The target is an AraC effector-binding domain-containing protein from Methanobacteriales.

Target sequence: MRNLDKFLSLEVDKINGEVFMEISEKMVEGIRVAYIECRGSYERIPEYISEVAGWVLKNGLQMTGRVYGTYYNTPEEVDEEELLYEIGVSIAGEAEADERVKIKNLPSHRVIAALHEGPYTEVGPVIHALIEYAMENGYEITGPVTEVYLNSPLEVDESELLTEVQIPVKRSE

Starting minibinder sequence: MSLEEIIEEVKDEEMAEQFVFAIGFGRLSPEKKEEILEILRQFLRGEKTAEETLEEILKVLRR

Structure prediction before any mutation:
Amino acid sequence: MRNLDKFLSLEVDKINGEVFMEISEKMVEGIRVAYIECRGSYERIPEYISEVAGWVLKNGLQMTGRVYGTYYNTPEEVDEEELLYEIGVSIAGEAEADERVKIKNLPSHRVIAALHEGPYTEVGPVIHALIEYAMENGYEITGPVTEVYLNSPLEVDESELLTEVQIPVKRSE
Amino acid sequence: MSLEEIIEEVKDEEMAEQFVFAIGFGRLSPEKKEEILEILRQFLRGEKTAEETLEEILKVLRR
């Protein structure tokens, strides 16, 4: 069984009618990334992924498999045109940033995480569930939400997209 | 940069392999990977345009 197949399972809490999702705590290893700063509709995320991946290819760098977005505000806070986020890919080796594509090291850190299946624009309920879980279980949220894109929008319909939603945390204790 | 424009930048087999890795997020089945690599080899040999190459690749990806 591939790791992606493990993320397709959902349990329904029939007692109160809510969908129960599996939430996990784990360490995310540090990676080096190439990324772009993005504004506006989440519908353009596949275009942004292609832009940064194309840049990596054109510059002879090696992608190492992580494709992600980190989100600095939410649709509940701002109009669509003012959504701010970064889209990036993990790389190996040395790279020089340019005016559009930047390079940074992301440190290892602890997250709580859950799987979202469906369009990128519908990720909100998973984020809310993770925030509620953090508050109920003594976690302190330490940074913005990161989404790891587990399959390619070029390969599947929006309803089959798989995204791991991660919220960085530390225990209050 | 569009996918068609990215295909125009594929100049050799090594770049073709990196392109295939990128469009599948490193997770394409071996069957799809090999099919797409062969399409890109035909492009590198001048047998088709970047536009035709993209159309064929998208069909394989969506299968």
């Amino acid at each position: 069984m591939r790791n992606l197949d493990k993320f397709l399972s959902l349990e329904v809490d029939k007692i109160n009618g809510e969908v129960f999702m599996e939430i996990s705590e784990k360490m995310v290893e540090g990676i080096r990334v190439a990324y772009i700063e993005c504004r506006g509709s989440y519908e353009r995320i596949p275009e942004y992924i292609s832009e940064v991946a194309g840049w990596v290819l054109k510059n002879g760098l090696q992608m190492t498999g992580r494709v992600y977005g980190t989100y600095y505000n939410t649709p509940e806070e701002v109009d669509e045109e003012e959504l701010l986020y970064e889209i990036g890919v993990s790389i190996a080796g040395e790279a020089e940033a340019d005016e559009r594509v930047k390079i940074k090291n992301l440190p290892s850190h602890r997250v709580i995480a859950a799987l979202h299946e469906g369009p990128y624009t519908e990720v909100g309920p998973v984020i809310h569930a993770l925030i509620e879980y953090a508050m109920e279980n003594g976690y302190e949220i330490t940074g913005p939400v990161t989404e790891v894109y587990l399959n390619s929008p070029l390969e599947v319909d929006e309803s089959e997209l798989l995204t791991e939603v991660q919220i960085p945390v530390k225990r209050s204790e | 940069m569009s996918l068609e424009e990215i295909i125009e930048e594929v100049k050799d087999e090594e770049m073709a392999e990196q392109f295939v890795f990128a469009i599948g997020f490193g997770r394409l089945s071996p069957e799809k990977k090999e099919e797409i690599l062969e399409i890109l080899r035909q492009f590198l040999r001048g047998e088709k345009t970047a536009e035709e190459t993209l159309e064929e690749i998208l069909k394989v990806l969506r299968r």

All structures here are computed, so read every effect on binding as a prediction rather than a measurement.

## Variant 1: F25Q and K32L

The binder's Phe25 sits in a loop and nestles among target residues Ile49, Val67, Tyr149, Asn151, Ser152 and Pro153, while its Lys32, in helix 3, forms a salt bridge with target Glu155. Do F25Q and K32L make the binder stick better?

No, predicted binding is far worse, and the starting design remains the baseline. No reliable bound arrangement emerges. Glutamine probably suits the partly hydrophobic site poorly, and leucine cannot pair with a carboxylate.

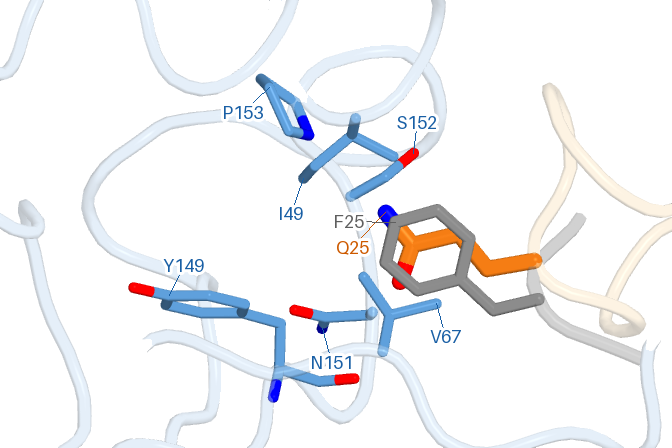
F25Q beside target Ile49, Val67 and Tyr149, with the old side chain gray, the new one orange and target residues blue. These views use one predicted model apiece and draw its polar contacts as dashes; the discussion ignores those that don't recur across predictions.

## Variant 2: I23V and F25G

In binder helix 2, Ile23 makes a backbone hydrogen bond to target Ser152 and leans on target Leu154. Is I23V, together with F25G in the nearby loop, a good idea for binding?

It looks like a bad one: predicted affinity drops sharply, and the binder's placement becomes uncertain. Valine can offer the same backbone bond, so suspicion falls on glycine, which removes the whole ring and loosens the loop.

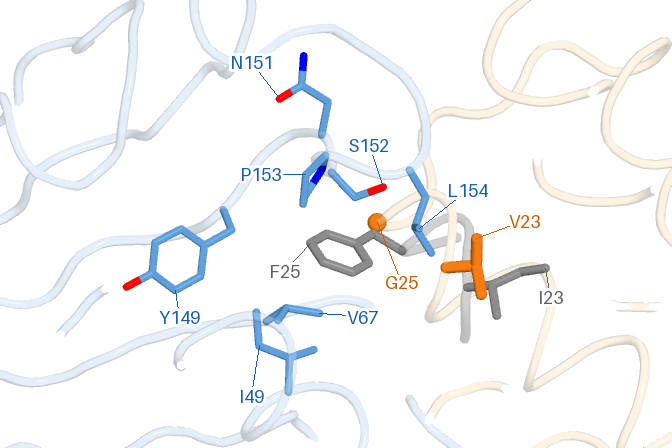
F25G and I23V with target Ile49, Val67, Tyr149, Ser152 and Leu154.

## Variant 3: M15Y and R62I

The binder's Met15, in helix 2, rests against target Leu57, and its Arg62, in helix 4, forms a salt bridge with target Asp157. Following M15Y and R62I, how does the binder compare with the baseline?

It is predicted to bind worse, with no dependable geometry to inspect. Isoleucine gives up the charge pair, and a rigid tyrosine may fit less easily than flexible methionine.

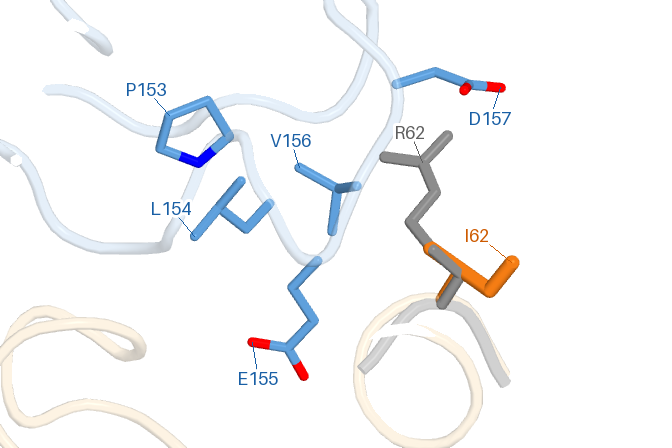
R62I beside the target loop from Pro153 to Asp157.

## Variant 4: I6V and K32D

Ile6, in binder helix 1, lies against Gly54 of a target helix, while binder Lys32 pairs with target Glu155. What affinity change should we expect from I6V and K32D?

A large decrease is predicted, and the complex is poorly defined. Aspartate would put a negative charge near the target's glutamate, and the shorter valine may leave a gap over the glycine.

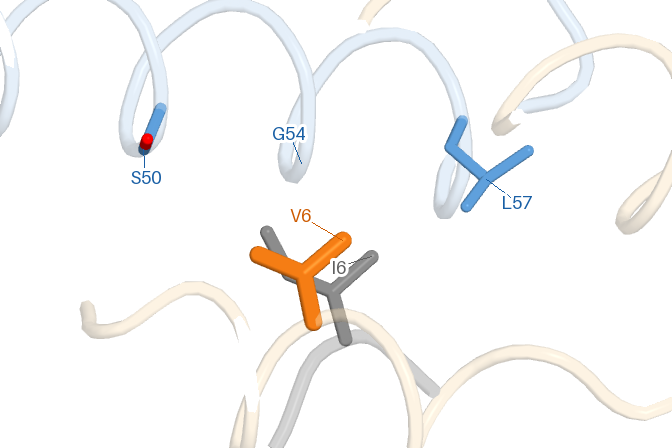
I6V with target Ser50, Gly54 and Leu57.

## Variant 5: E9W and R27E

Glu9, in binder helix 1, only grazes target Lys58. The binder's loop residue Arg27 lies against target Leu150 and hydrogen-bonds to its backbone. Is it true that the variant with E9W and R27E binds about as well as the baseline?

No, it is predicted to bind better, and it becomes the baseline. Binder Trp9 now lies against target Lys58, while Glu27 loses the hydrogen bond and just brushes target Leu4 and Leu150. A broad indole suits lysine's long hydrocarbon stem, which may outweigh the lost bond, though the two substitutions are not tested separately.

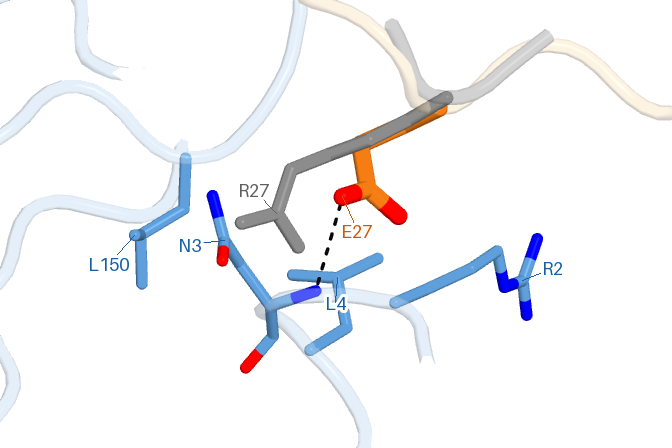
R27E with target Arg2, Asn3, Leu4 and Leu150.

## Variant 6: E27I and R62Y

Binder Glu27 has only glancing contact with target Leu4 and Leu150, whereas Arg62 still pairs with target Asp157. Should E27I and R62Y go into an affinity-maturation round?

No, they are predicted to undermine binding severely, leaving no clear docking position. Tyrosine cannot replace the salt bridge, and isoleucine may be poorly suited to a loop position with so little to bury against.

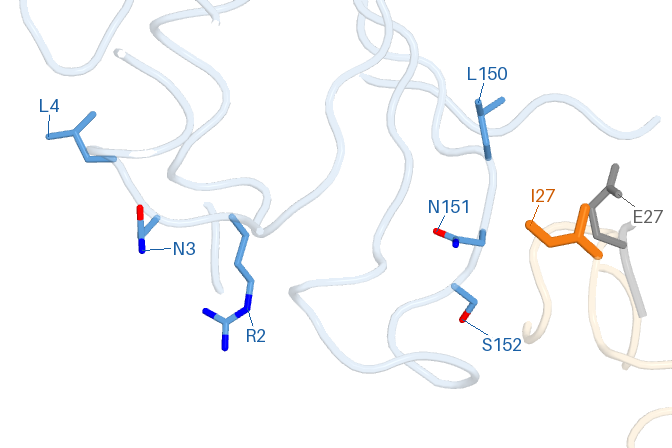
E27I with target Leu4, Leu150, Asn151 and Ser152.

## Variant 7: I23V and F25Y

Binder Ile23 meets target Ser152 and Leu154, and Phe25 occupies the site around target Ile49, Val67 and Tyr149. Do I23V and F25Y tighten the binder's hold?

Yes, predicted binding improves greatly, and both substitutions join the baseline. Binder Val23 keeps the backbone bond and the leucine contact, and Tyr25 touches the same residues as phenylalanine did, so the contacts alone do not explain the gain. The added hydroxyl may suit the site's polar edge, but no new hydrogen bond is evident, and valine may also contribute.

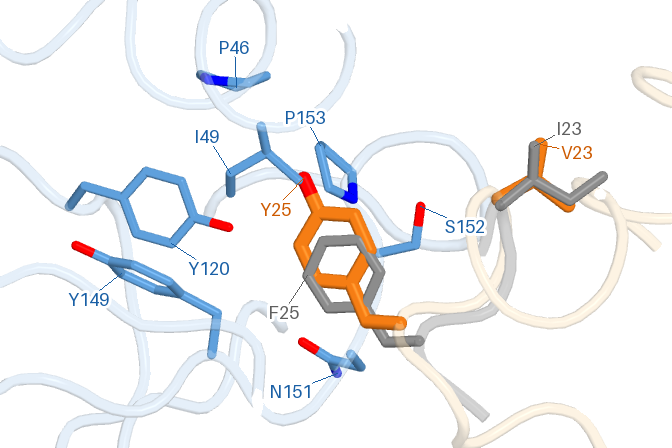
F25Y and I23V with target Pro46, Ile49, Tyr120, Tyr149 and Ser152.

## Variant 8: Y25F and L54A

Binder Tyr25 fills the site beside target Tyr149, while the binder's Leu54, in helix 4, has no lasting contact with the target. Are Y25F and L54A a good or a bad idea?

A bad one, as predicted binding drops. Binder Phe25 keeps the same neighbors, but Leu3 loses its contact with target Leu154. The missing hydroxyl could matter, or alanine could disturb the packing between the binder's own helices.

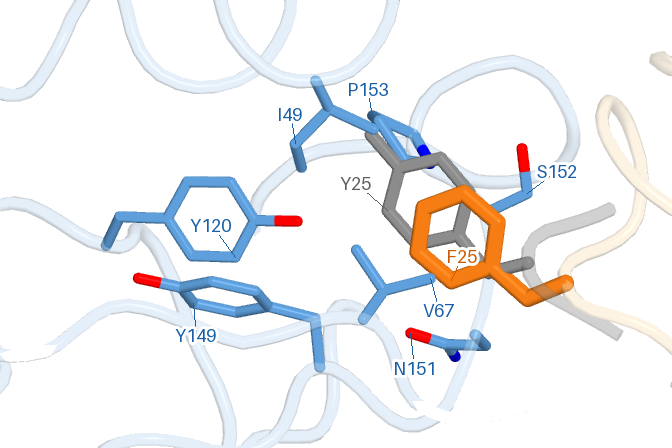
Y25F with target Ile49, Val67, Tyr120 and Tyr149.

## Variant 9: F21H and Y25V

Phe21, in binder helix 2, covers the target loop residues Met63, Thr64 and Gly65, and Tyr25 reaches nearby target Val67. How does binding after F21H and Y25V compare with the baseline?

It is predicted to be far weaker, and no trustworthy complex forms. Histidine is smaller and more polar than phenylalanine, and valine probably cannot span the space that tyrosine fills.

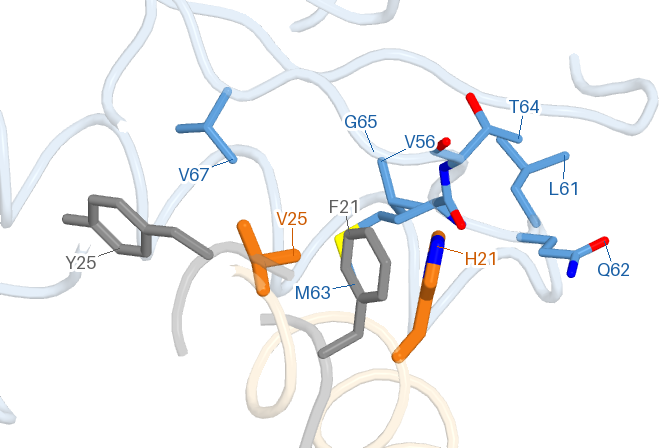
Y25V and F21H, overlaid on the earlier design's pose, with target Met63, Thr64, Gly65 and Val67.

## Variant 10: V23A and L61F

The binder's Val23 and Leu61, from helices 2 and 4, both press on target Leu154. What is the expected affinity change with V23A and L61F?

A steep decrease is predicted. Binder Ala23 keeps the backbone bond to target Ser152 but no longer reaches the leucine, while Phe61 touches target Leu154 and Glu155. Alanine may leave a cavity, or the larger ring may crowd the target loop; touching an extra residue does not guarantee a better fit.

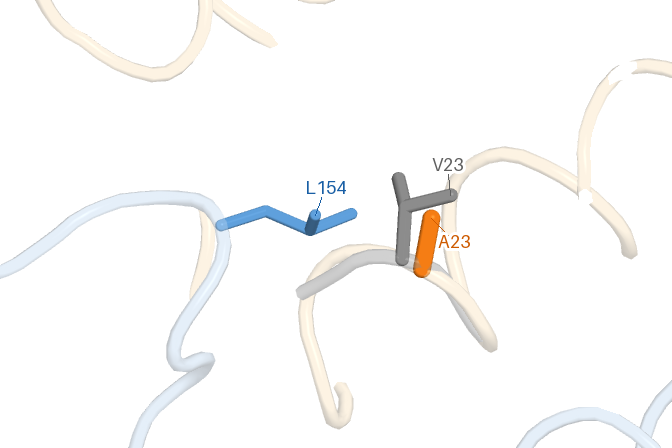
V23A beside target Leu154.

## Variant 11: Y25F and K32H

Binder Tyr25 contacts the target stretch from Asn151 to Pro153, among other residues, and Lys32 pairs with target Glu155. True or false: Y25F with K32H leaves binding about the same?

False; the variant is predicted to bind far worse and has no settled position on the target. The fall is larger than when Y25F accompanies L54A, which suggests that a short, mostly neutral histidine stands in poorly for lysine.

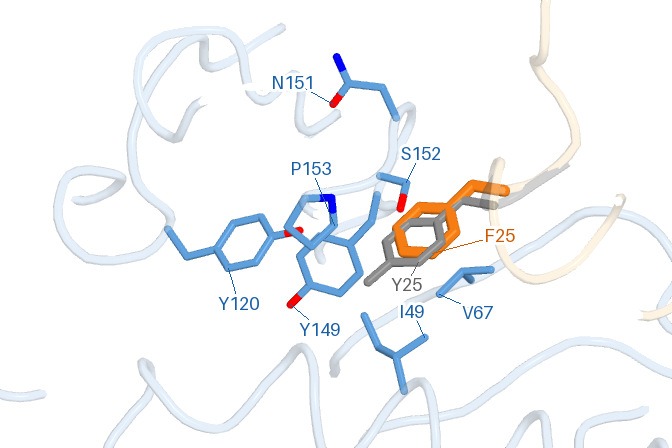
Y25F with target Tyr120, Tyr149, Asn151, Ser152 and Pro153.

## Variant 12: M1V and L3P

The binder's Met1 skims target Gly54, and its Leu3, in helix 1, rests on target Leu154. Do M1V and L3P belong in the next design?

No, they cut predicted binding sharply. Neither new residue keeps a stable contact with the target, although binder Trp9 gains one with target Gly54, and binder Leu61 with target Glu155. Proline lacks leucine's reach and may also reshape the start of the helix.

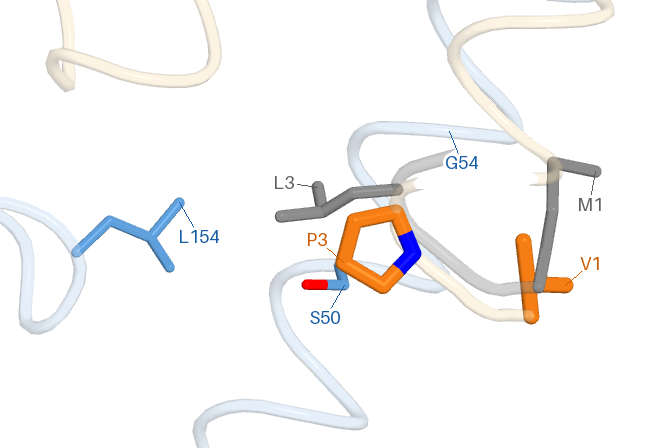
M1V and L3P with target Ser50, Gly54 and Leu154.

## Variant 13: M15Q and R62E

Binder Met15 makes a hydrophobic contact with target Leu57, and Arg62 an ionic one with target Asp157. Do M15Q and R62E help the binder stick?

No, they make predicted binding worse. Binder Gln15 stays against target Leu57 and adds a hydrogen bond to its backbone, but Glu62 loses the salt bridge and merely grazes target Leu154. Placing an acid near an acidic loop probably costs more than the new bond returns.

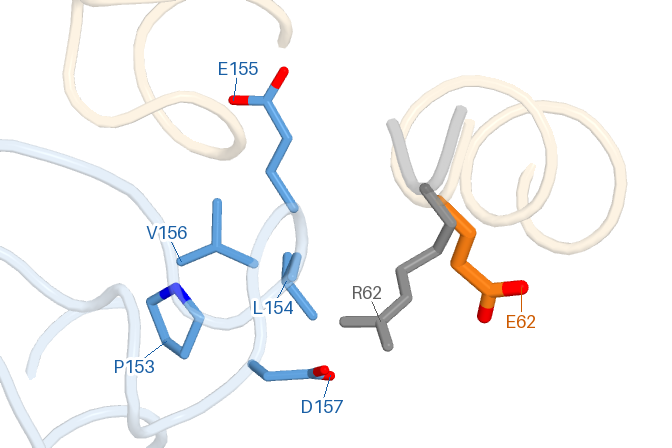
R62E beside target Leu154, Glu155 and Asp157.

## Variant 14: W9Q and M15F

The binder's Trp9 and Met15 lie against neighbors on a target helix, Lys58 and Leu57 respectively. Is combining W9Q with M15F a good move?

No, computed affinity falls a long way, and the binding mode is unresolved. Glutamine gives up the broad indole surface, and phenylalanine, like tyrosine earlier, may be too bulky in place of methionine.

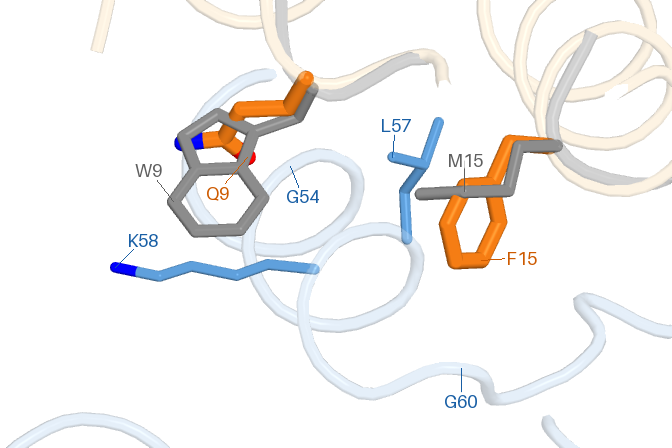
W9Q and M15F, overlaid on the earlier design's pose, with target Gly54, Leu57 and Lys58.

## Variant 15: Y25A and L28Y

Within one binder loop, Tyr25 sits among target Ile49, Val67 and Tyr149, while Leu28 scarcely reaches target Glu155. With Y25A and L28Y, how does the variant measure up to the baseline?

It is predicted to bind much more weakly, and its contacts cannot be assigned reliably. Alanine would leave the aromatic site mostly empty, and a tyrosine farther along the loop apparently cannot compensate.

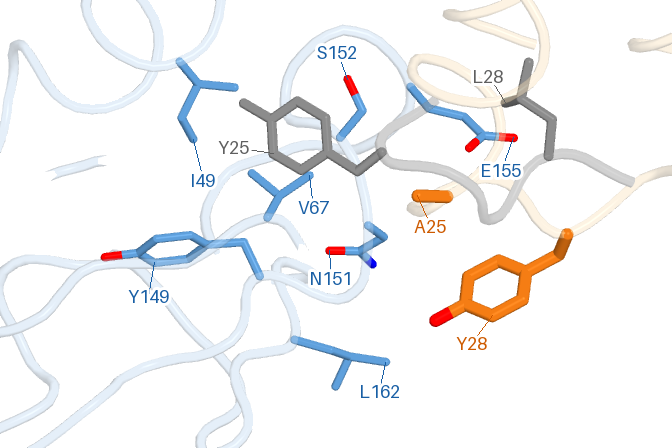
Y25A and L28Y, overlaid on the earlier design's pose, with target Ile49, Val67, Tyr149 and Glu155.

## Variant 16: F21Q and Y25V

Binder Phe21 lies across the target loop from Met63 to Gly65, and Tyr25 sits between target Val67 and Tyr149 and their neighbors. What should happen to affinity with F21Q and Y25V?

The prediction is a large decrease, without a convincing bound structure. Both rings are gone, and neither polar glutamine nor short valine is likely to supply comparable packing.

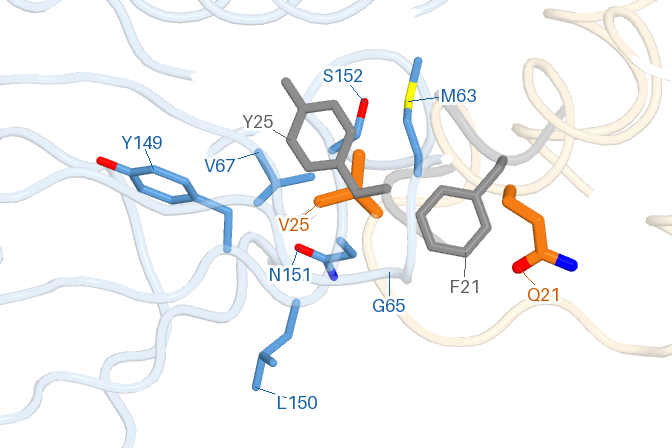
Y25V and F21Q with target Met63, Gly65, Val67 and Tyr149.

## Variant 17: E27K and L61G

Binder Glu27 lightly touches target Leu150, and Leu61 leans on target Leu154. Would you accept the claim that E27K with L61G binds about as well as the baseline?

The prediction says otherwise: binding is far worse, and the binder's position is unclear. Glycine removes the side chain and may fray helix 4, though the charge reversal could also contribute.

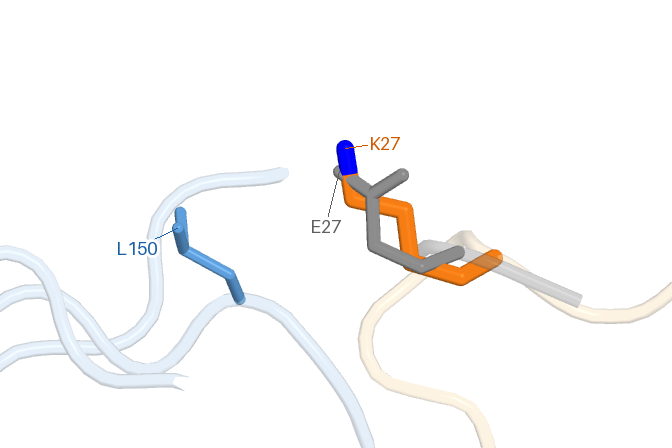
E27K beside target Leu150.

## Variant 18: L28I and L61A

The binder's loop residue Leu28 brushes target Glu155, and its Leu61 sits against target Leu154. Should L28I and L61A be carried forward?

Yes, they are predicted to boost binding, and both are kept. Binder Ile28 still only brushes target Glu155, and Ala61 grazes target Leu154 and Glu155. Elsewhere, binder Leu58 now meets target Leu154, and Met1 settles against target Gly54. Alanine supports a helix much better than glycine, and its small size may let the binder seat more closely, although isoleucine could share the credit.

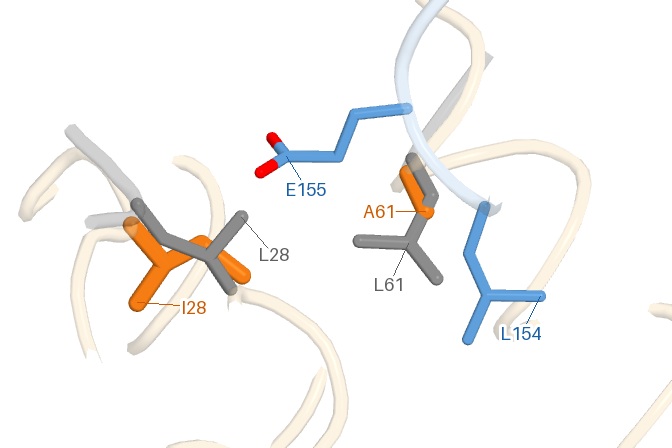
L61A and L28I with target Leu154 and Glu155.

## What the target favors

The best design overall carries E9W, I23V, F25Y, R27E, L28I and L61A. It is predicted to bind far better than the starting design, with a confidently modeled interface.

Final sequence: MSLEEIIEWVKDEEMAEQFVFAVGYGEISPEKKEEILEILRQFLRGEKTAEETLEEILKVARR

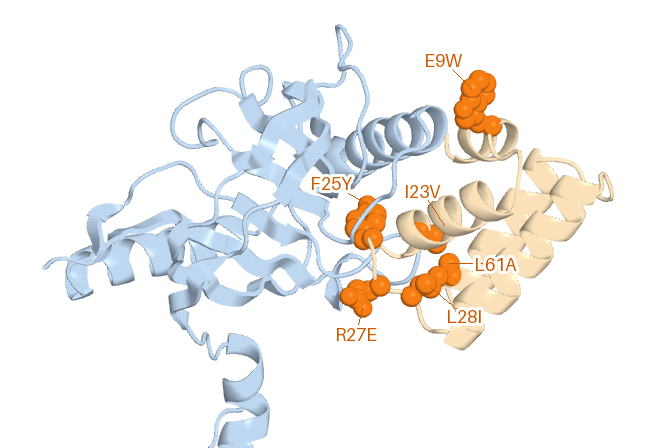
The whole final complex, with the target pale blue, the binder pale orange and side chains that differ from the start as orange spheres.

The predictions favor an aromatic ring at binder position 25, preferably tyrosine, against target Ile49, Val67, Tyr149 and Asn151 to Pro153. Every variant without a ring there fares far worse. Because substitutions always come in pairs, this and the other preferences remain inferences.

Target Leu154 appears to want aliphatic neighbors, supplied by binder Leu3, Val23 and Leu58, with room for a small alanine at position 61. The backbone of Val23 also bonds to target Ser152. The target's acidic Glu155 and Asp157 favor long, positive partners, here Lys32 and Arg62.

Across the rest of the interface, the favored binder side chains are largely hydrophobic: Phe21 and Ala22 at target Met63, Met1 and Ile6 at target Gly54, a flexible Met15 at target Leu57, and Trp9 at target Lys58. Binder Gln18 adds a hydrogen bond to the backbone of target Met63.

In the binder, the predictions argue against small or non-aromatic residues at 25, polar replacements at 21, aromatic rings at 15 and loss of positive charge at 32 or 62. Proline at 3, alanine at 23, and glycine or phenylalanine at 61 likewise appear only in variants with much weaker predicted binding.